Side-chain substitutions in a minibinder against a Providencia DsbA-like protein

A helical phenylalanine, flanked by methionine, leucine and histidine side chains, marked the binding site on the target, a DSBA-like thioredoxin domain-containing protein from Providencia. The binder was a helical miniprotein of 94 residues. All structures and binding outcomes described here were computed, and none came from an experiment.

Target sequence: MSKTTLHYIYDPLCGWCYAASPLIEIADAHPNIELVLHGGGMLAGESRLHMNAQFREHIKQSDKRITAMTGQVFGDDYLKMLEEPDLVLDSAPPLQAILAAEKEQKALTMLRTLQHAHYVLGLHVNDPLVLAQLAQDIGLDEMQYQKNYAHFQGAALDEHIGYSRQLLTQSGASGFPTLLVEQPDHWSRIPLQNYLGDSEKWHRFLETLIAKNN

Starting binder sequence: SNLALALLNLVEFQGGFEDREELVEFLAQMMFEVGPRVLAEAVGDPEFTPEGLRRFLMRNRERFEEMGFDEEELEELIEKTWRRIEELQEEARR

Here is the predicted structure of the unmutated complex.
Amino acid sequence: MSKTTLHYIYDPLCGWCYAASPLIEIADAHPNIELVLHGGGMLAGESRLHMNAQFREHIKQSDKRITAMTGQVFGDDYLKMLEEPDLVLDSAPPLQAILAAEKEQKALTMLRTLQHAHYVLGLHVNDPLVLAQLAQDIGLDEMQYQKNYAHFQGAALDEHIGYSRQLLTQSGASGFPTLLVEQPDHWSRIPLQNYLGDSEKWHRFLETLIAKNN
Amino acid sequence: SNLALALLNLVEFQGGFEDREELVEFLAQMMFEVGPRVLAEAVGDPEFTPEGLRRFLMRNRERFEEMGFDEEELEELIEKTWRRIEELQEEARR
């Protein structure tokens, strides 16, 4: 039985990607699915968000909708972090960390750890020291992680983001999260929004998808 | 950081805008609060005018085309957004 390859186009600081994380974990755990991550850099580099009152309110409203739909937790320390007057949301350092972890086959593990650190614990995931501690917590080799983290600085990161956005555009999707099924002639989009908060429906869909690709 | 670029990326890449009226409200609220700085920096409009908003959105029309807007839909977005900005300005004066 050949594996089904899914392509996940995401951003570590996208709240709807946090909403989708239980579905992505289920897919990754399936023995007949191979998951490939593509980071889109929503708030990376020059696009980094210096927090203000209007963006803060927008994020809070989105977070409430996510909880209502999925039950996902936004921790008290995260809510406190959102009130920091000098808060900066920057997707680039967390993407570097995920790419570094990918070299040790732990890309999704690093993404999950980052999302928990950000959305539950209120840790500043644009801080390389925070990211290095998360890498240690998931068992990455410290020297190899630091080498890989440094490698994905600048041009290498930009190249990854560019490919992710090209893939998103070619898929016809407009934003994150986007999940694609790799097929011989074309890739098709999985409508993740139909499964948010419903893991049983998601399990059944995945079984149908895998059976169809056999 | 560039407020205009962050705003455009949120508009383009953030999920959760379920319909066009939600996008109008988001843009209007953001422009009401940070629009003078965004328009001054992005298109040289220090006066915060409907022409400035139009220049800003039209200069970035390719992003909206990738979101599925045609030219008429983009013009409608500009008009509805400015109308909503005016409502917010009037509410704030009370």

In the starting model, binder helix 1 lay across target Met42, Leu49 and Phe55 and reached Phe176. The following loop hydrogen-bonded to target Trp16 and Arg65, and helix 2 covered target Gln54, Phe55 and His58. Each round made substitutions in the best design so far, called the template.

In round 1, the binder bearing E12M/F26H/E33D was predicted to engage the target less tightly than the template. Binder Glu12 had only grazed target Ser174 and Gly175, while Phe26 and Glu33 on helix 2 had rested against target His58 and Gln54, respectively. The variant could not be placed reliably. A more polar ring and a shorter acid may have loosened helix 2, but the three effects were not separable.

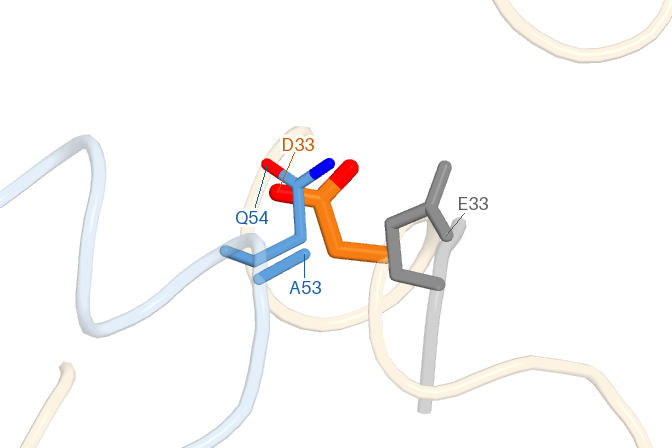
E33D laid onto the template's pose, with the old side chain gray, the new one orange, and target Ala53 and Gln54 blue. Only one of the repeated predictions is pictured each time, with dashes for its possible hydrogen bonds; the text goes by what most predictions agree on, which may be fewer bonds.

Round 2 evaluated Q14H for its effect on binding, and the computed call was unfavorable. Binder Gln14, at the end of helix 1, had hydrogen-bonded to target His58. A rigid imidazole might not reproduce that bond from a flexible amide, although no dependable model of the variant showed this.

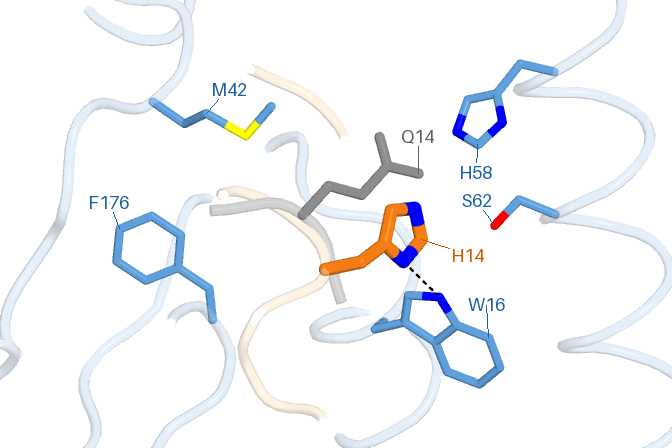
Q14H among target Trp16, Met42, His58, Ser62 and Phe176.

As a result of N9Y in round 3, predicted affinity was lost. Binder Asn9 on helix 1 had hydrogen-bonded to target Ser47 and the backbone of target Met42. Where the tyrosine would sit was uncertain, but its long aromatic side chain probably could not serve partners suited to a compact amide.

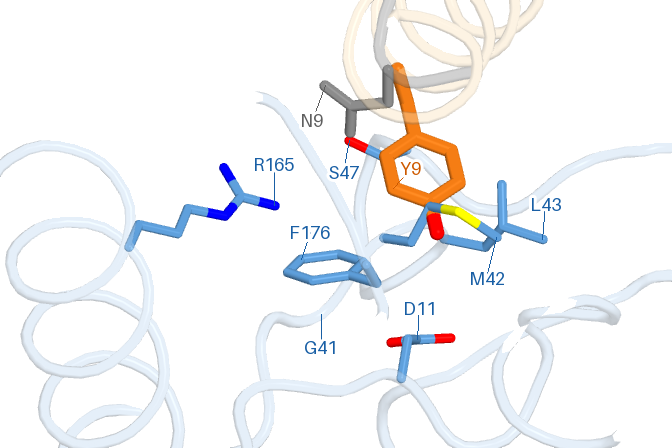
N9Y overlaid on the template's pose, near target Met42, Ser47, Arg165 and Phe176.

Under A6N in round 4, modelled binding was worse. The methyl of binder Ala6 on helix 1 had lain against target Leu49. No clear binding geometry emerged for the variant, though a larger, polar amide would plausibly make a poor neighbor for leucine.

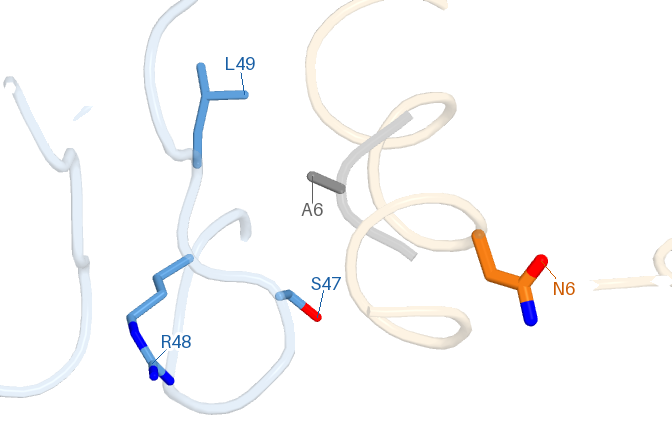
A6N superimposed on the template's pose, beside target Ser47, Arg48 and Leu49.

The L5E variant of round 5 was expected to bind more weakly than the template. Binder Leu5 on helix 1 had leaned on the target loop at Glu46 and Ser47. Glutamate may have given up that packing and brought like charges together, an inference made without a trustworthy structure of the variant.

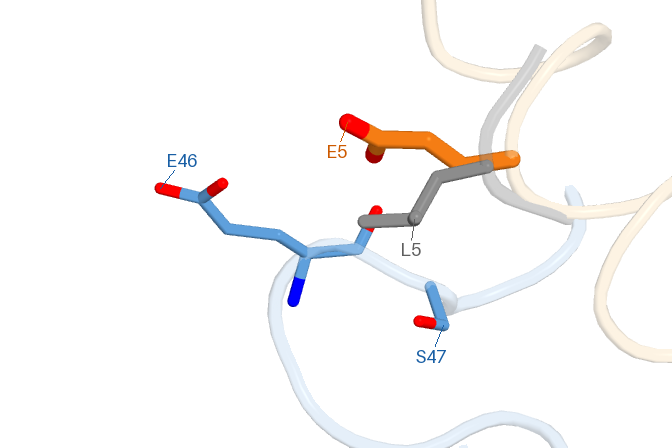
L5E laid onto the template's pose, next to target Glu46 and Ser47.

In round 6, the binder bearing Q14E/M30Q/V38I was predicted to hold the target less tightly. The substitutions put a charge on the partner of target His58 and made binder Met30, which had covered target Gln54 and Phe55, more polar. Binder Val38 on helix 2 had made no lasting target contact. The new arrangement was unresolved, and no single substitution could be blamed.

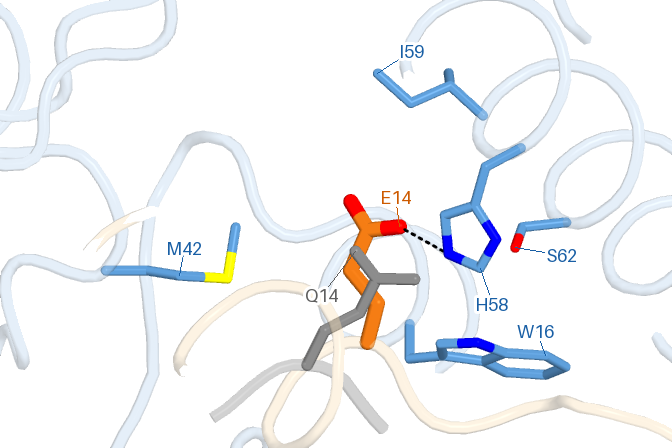
Q14E with target Trp16, Met42, His58, Ile59 and Ser62.

Round 7 assessed F26T, and the prediction for binding was unfavorable. The ring of binder Phe26 had reached from helix 2 to target His58. Threonine is short, beta-branched and a modest helix former, so lost reach or a less stable helix were possible causes. Its own contacts could not be assigned.

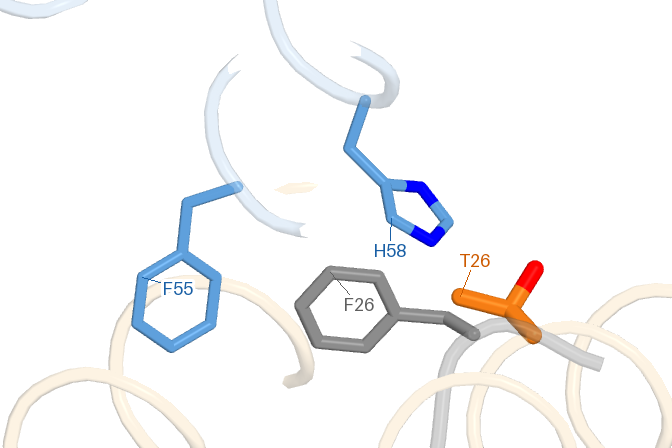
F26T facing target Phe55 and His58.

With Q14I in round 8, computed affinity fell. Isoleucine has no side-chain donor or acceptor, so it could not have kept the bond from binder Gln14 to target His58. Although the variant lacked a settled pose, the result agreed with round 2 in suggesting that this bond mattered in the starting design.

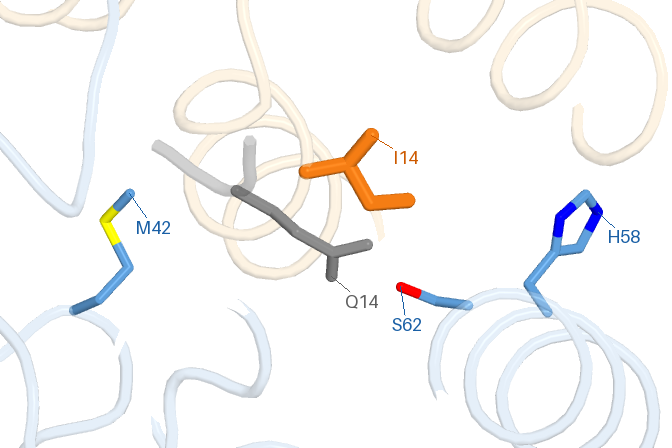
Q14I near target Met42, His58 and Ser62.

Under G15L/M30H/E66N in round 9, predicted binding was worse. The backbone of binder Gly15 had hydrogen-bonded to target Trp16, binder Met30 had touched target Gln54 and Phe55, and binder Glu66 had hydrogen-bonded to target Thr169. Leucine may have restricted the glycine loop, and histidine may have packed less well than methionine. With three changes and no reliable complex, neither idea was isolated.

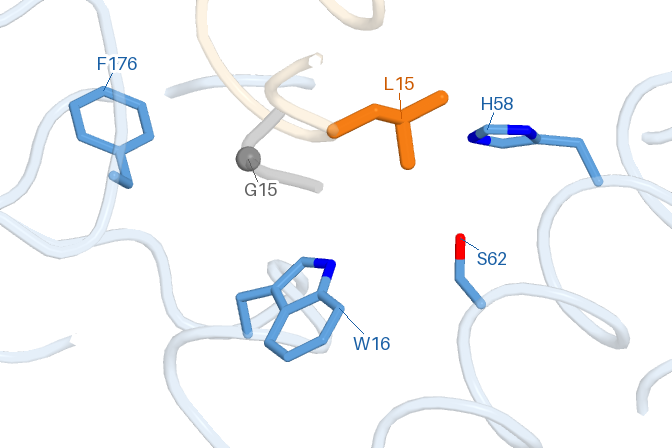
G15L overlaid on the template's pose, with target Trp16, His58, Ser62 and Phe176.

The E12P variant of round 10 was expected to bind the target more weakly. Binder Glu12 had only brushed target Ser174 and Gly175, so its contacts explained little, and those of the proline were undetermined. Proline lacks a backbone amide hydrogen and probably distorted helix 1 just before binder Phe13.

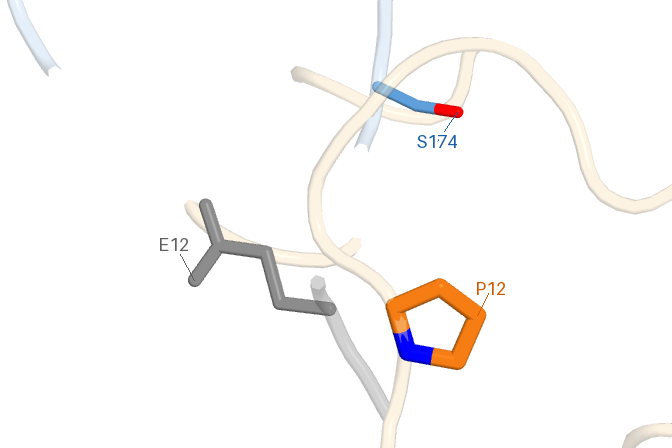
E12P superimposed on the template's pose, beside target Ser174.

In round 11, the binder bearing L3V/A6Y/L10A was modelled as engaging the target less tightly. On helix 1, Leu3 had met target Phe55, Ala6 target Leu49, and Leu10 target Met42, Leu43 and Phe55. Shrinking both leucines may have left gaps while tyrosine crowded the alanine's place, but the variant found no convincing position. The starting design remained the template.

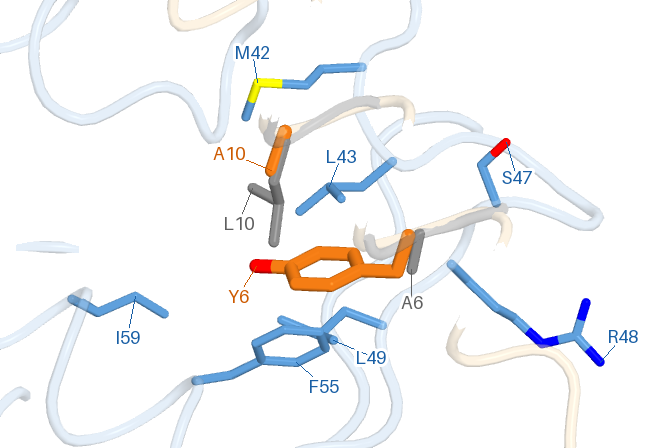
A6Y/L10A laid onto the template's pose, among target Met42, Leu43, Leu49, Phe55 and Ile59.

Round 12 evaluated E66R, and the computed call was strongly favorable. On binder helix 3, Glu66 had hydrogen-bonded to target Thr169, whereas Arg66 lay against that residue. This modest exchange did not explain so large a gain. Reversing a charge on an acidic binder might have improved its overall electrostatics or its fold. E66R was carried forward into the template.

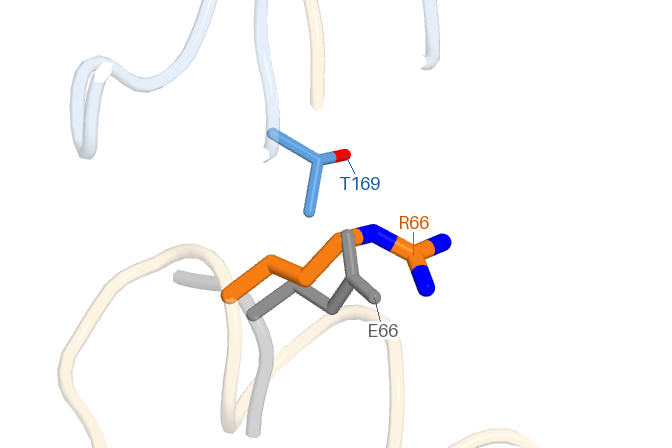
E66R beside target Thr169.

As a result of F13L/Q29K/L77F in round 13, much predicted affinity was lost. Binder Phe13 had nestled among target Met42, Arg165, Leu168 and Phe176, with a backbone-to-backbone hydrogen bond to Phe176. Binder Gln29 had scarcely reached target Gln54, and Leu77 on helix 4 had no persistent target contact. Underfilling of the Phe13 pocket by leucine seemed the likeliest cause, but F13L was not tried alone and the variant's placement was unreliable.

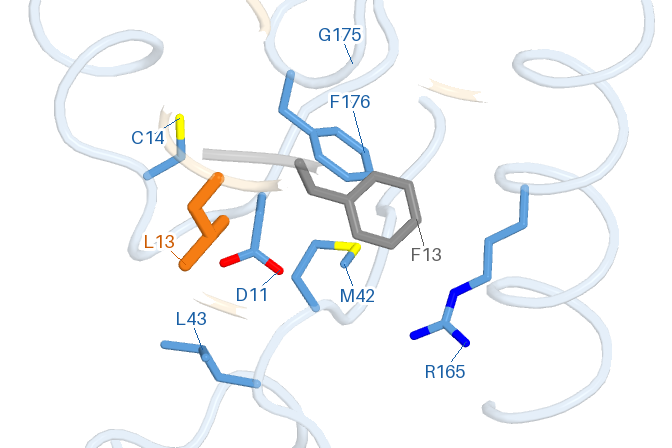
F13L surrounded by target Met42, Leu43, Arg165, Gly175 and Phe176.

Under L10F in round 14, modelled binding was far better. Binder Leu10 had contacted target Met42, Leu43 and Phe55, while Phe10 reached target Leu49, Phe55, His58 and Ile59. The larger ring probably filled this nonpolar and aromatic hollow more completely.

Other contacts shifted too. Binder Gln14 left target His58, settled against target Met42 and hydrogen-bonded to the backbone of target Gly15. Binder Ala6 gained contact with target Ser47, and binder Arg66 parted from target Thr169. The template now carried L10F/E66R.

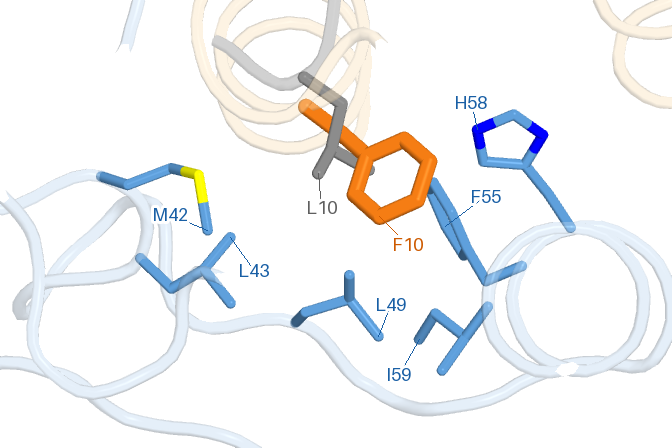
L10F among target Met42, Leu43, Leu49, Phe55, His58 and Ile59.

The L7I/E18Q/F26M variant of round 15 was expected to bind far more weakly than the template. Binder Ile7 kept the leucine's contact with target Phe55. In the binder loop, neutral Gln18 lost the salt bridge that Glu18 had made with target Arg65. Binder Met26 touched only target His58, where Phe26 had also covered target Gln54 and Phe55.

Elsewhere, binder Phe17 picked up target Trp16, Pro177 and Gln193, while binder Ser1 lost target Arg48 and His50, and binder Asn2 lost its backbone bond to target Glu46. The missing charge and missing ring could both have contributed to this apparent shift.

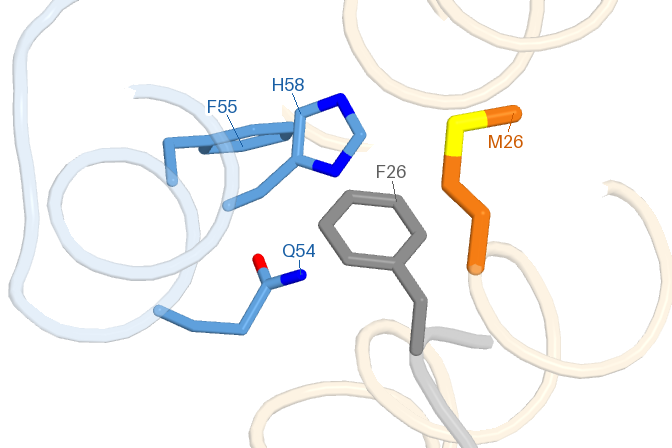
F26M facing target Gln54, Phe55 and His58.

In round 16, the binder bearing Q14H/V34E/F48L was predicted to engage the target more tightly than the template. Binder His14 lay against target Cys14 and Met42, giving up the glutamine's bond to the backbone of target Gly15. Binder Glu34 on helix 2 just reached target Asn52, where valine had made no steady contact, and neither side chain at binder loop position 48 engaged the target.

Q14H alone had been unfavorable in round 2, when binder Gln14 still bonded to target His58. That bond had gone with L10F, so histidine may have cost less here, or the other two substitutions may have supplied the gain. All three were kept.

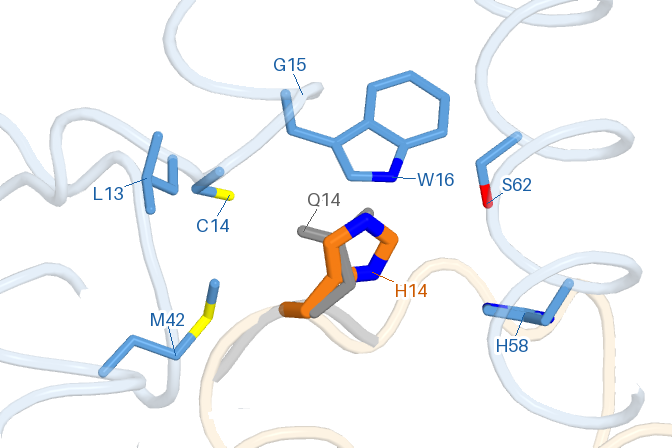
Q14H with target Cys14, Gly15, Trp16, Met42 and His58.

The best design overall carried L10F/Q14H/V34E/F48L/E66R. It was predicted to bind far better than the start, and its interface was modelled with confidence.

Final binder sequence: SNLALALLNFVEFHGGFEDREELVEFLAQMMFEEGPRVLAEAVGDPELTPEGLRRFLMRNRERFERMGFDEEELEELIEKTWRRIEELQEEARR

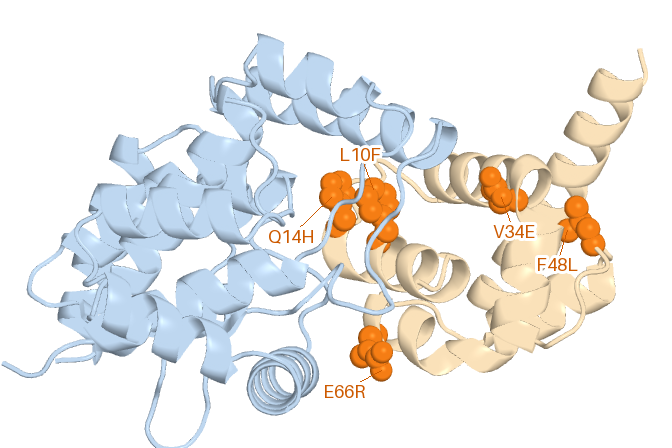
The whole final complex, with the target pale blue, the binder pale orange, and side chains that differ from the start as orange spheres.

For this target, the predictions favored two aromatic anchors on binder helix 1: Phe10 against target Leu49, Phe55, His58 and Ile59, and Phe13 between target Met42 and Phe176. Only the first was isolated by a single substitution. Around them they favored a nonpolar binder Leu5, a small Ala6, and the compact amide of Asn9 for bonding to target Met42 and Ser47. On binder helix 2, they favored an aromatic Phe26 over target Gln54, Phe55 and His58. Combined substitutions gave weaker support for keeping binder Met30, Gly15 and an acidic Glu18, which joined binder Glu22 in pairing with target Arg65 in the final model.

Arginine was preferred to glutamate at binder position 66, without a lasting contact to explain it. Position 14 appeared to depend on its neighbors, with glutamine favored alongside Leu10 and histidine accommodated in the final Phe10 design. The predictions argued against proline within helix 1, an acid facing target Glu46, bulkier side chains at binder positions 6 and 9, and smaller replacements for the interface phenylalanines.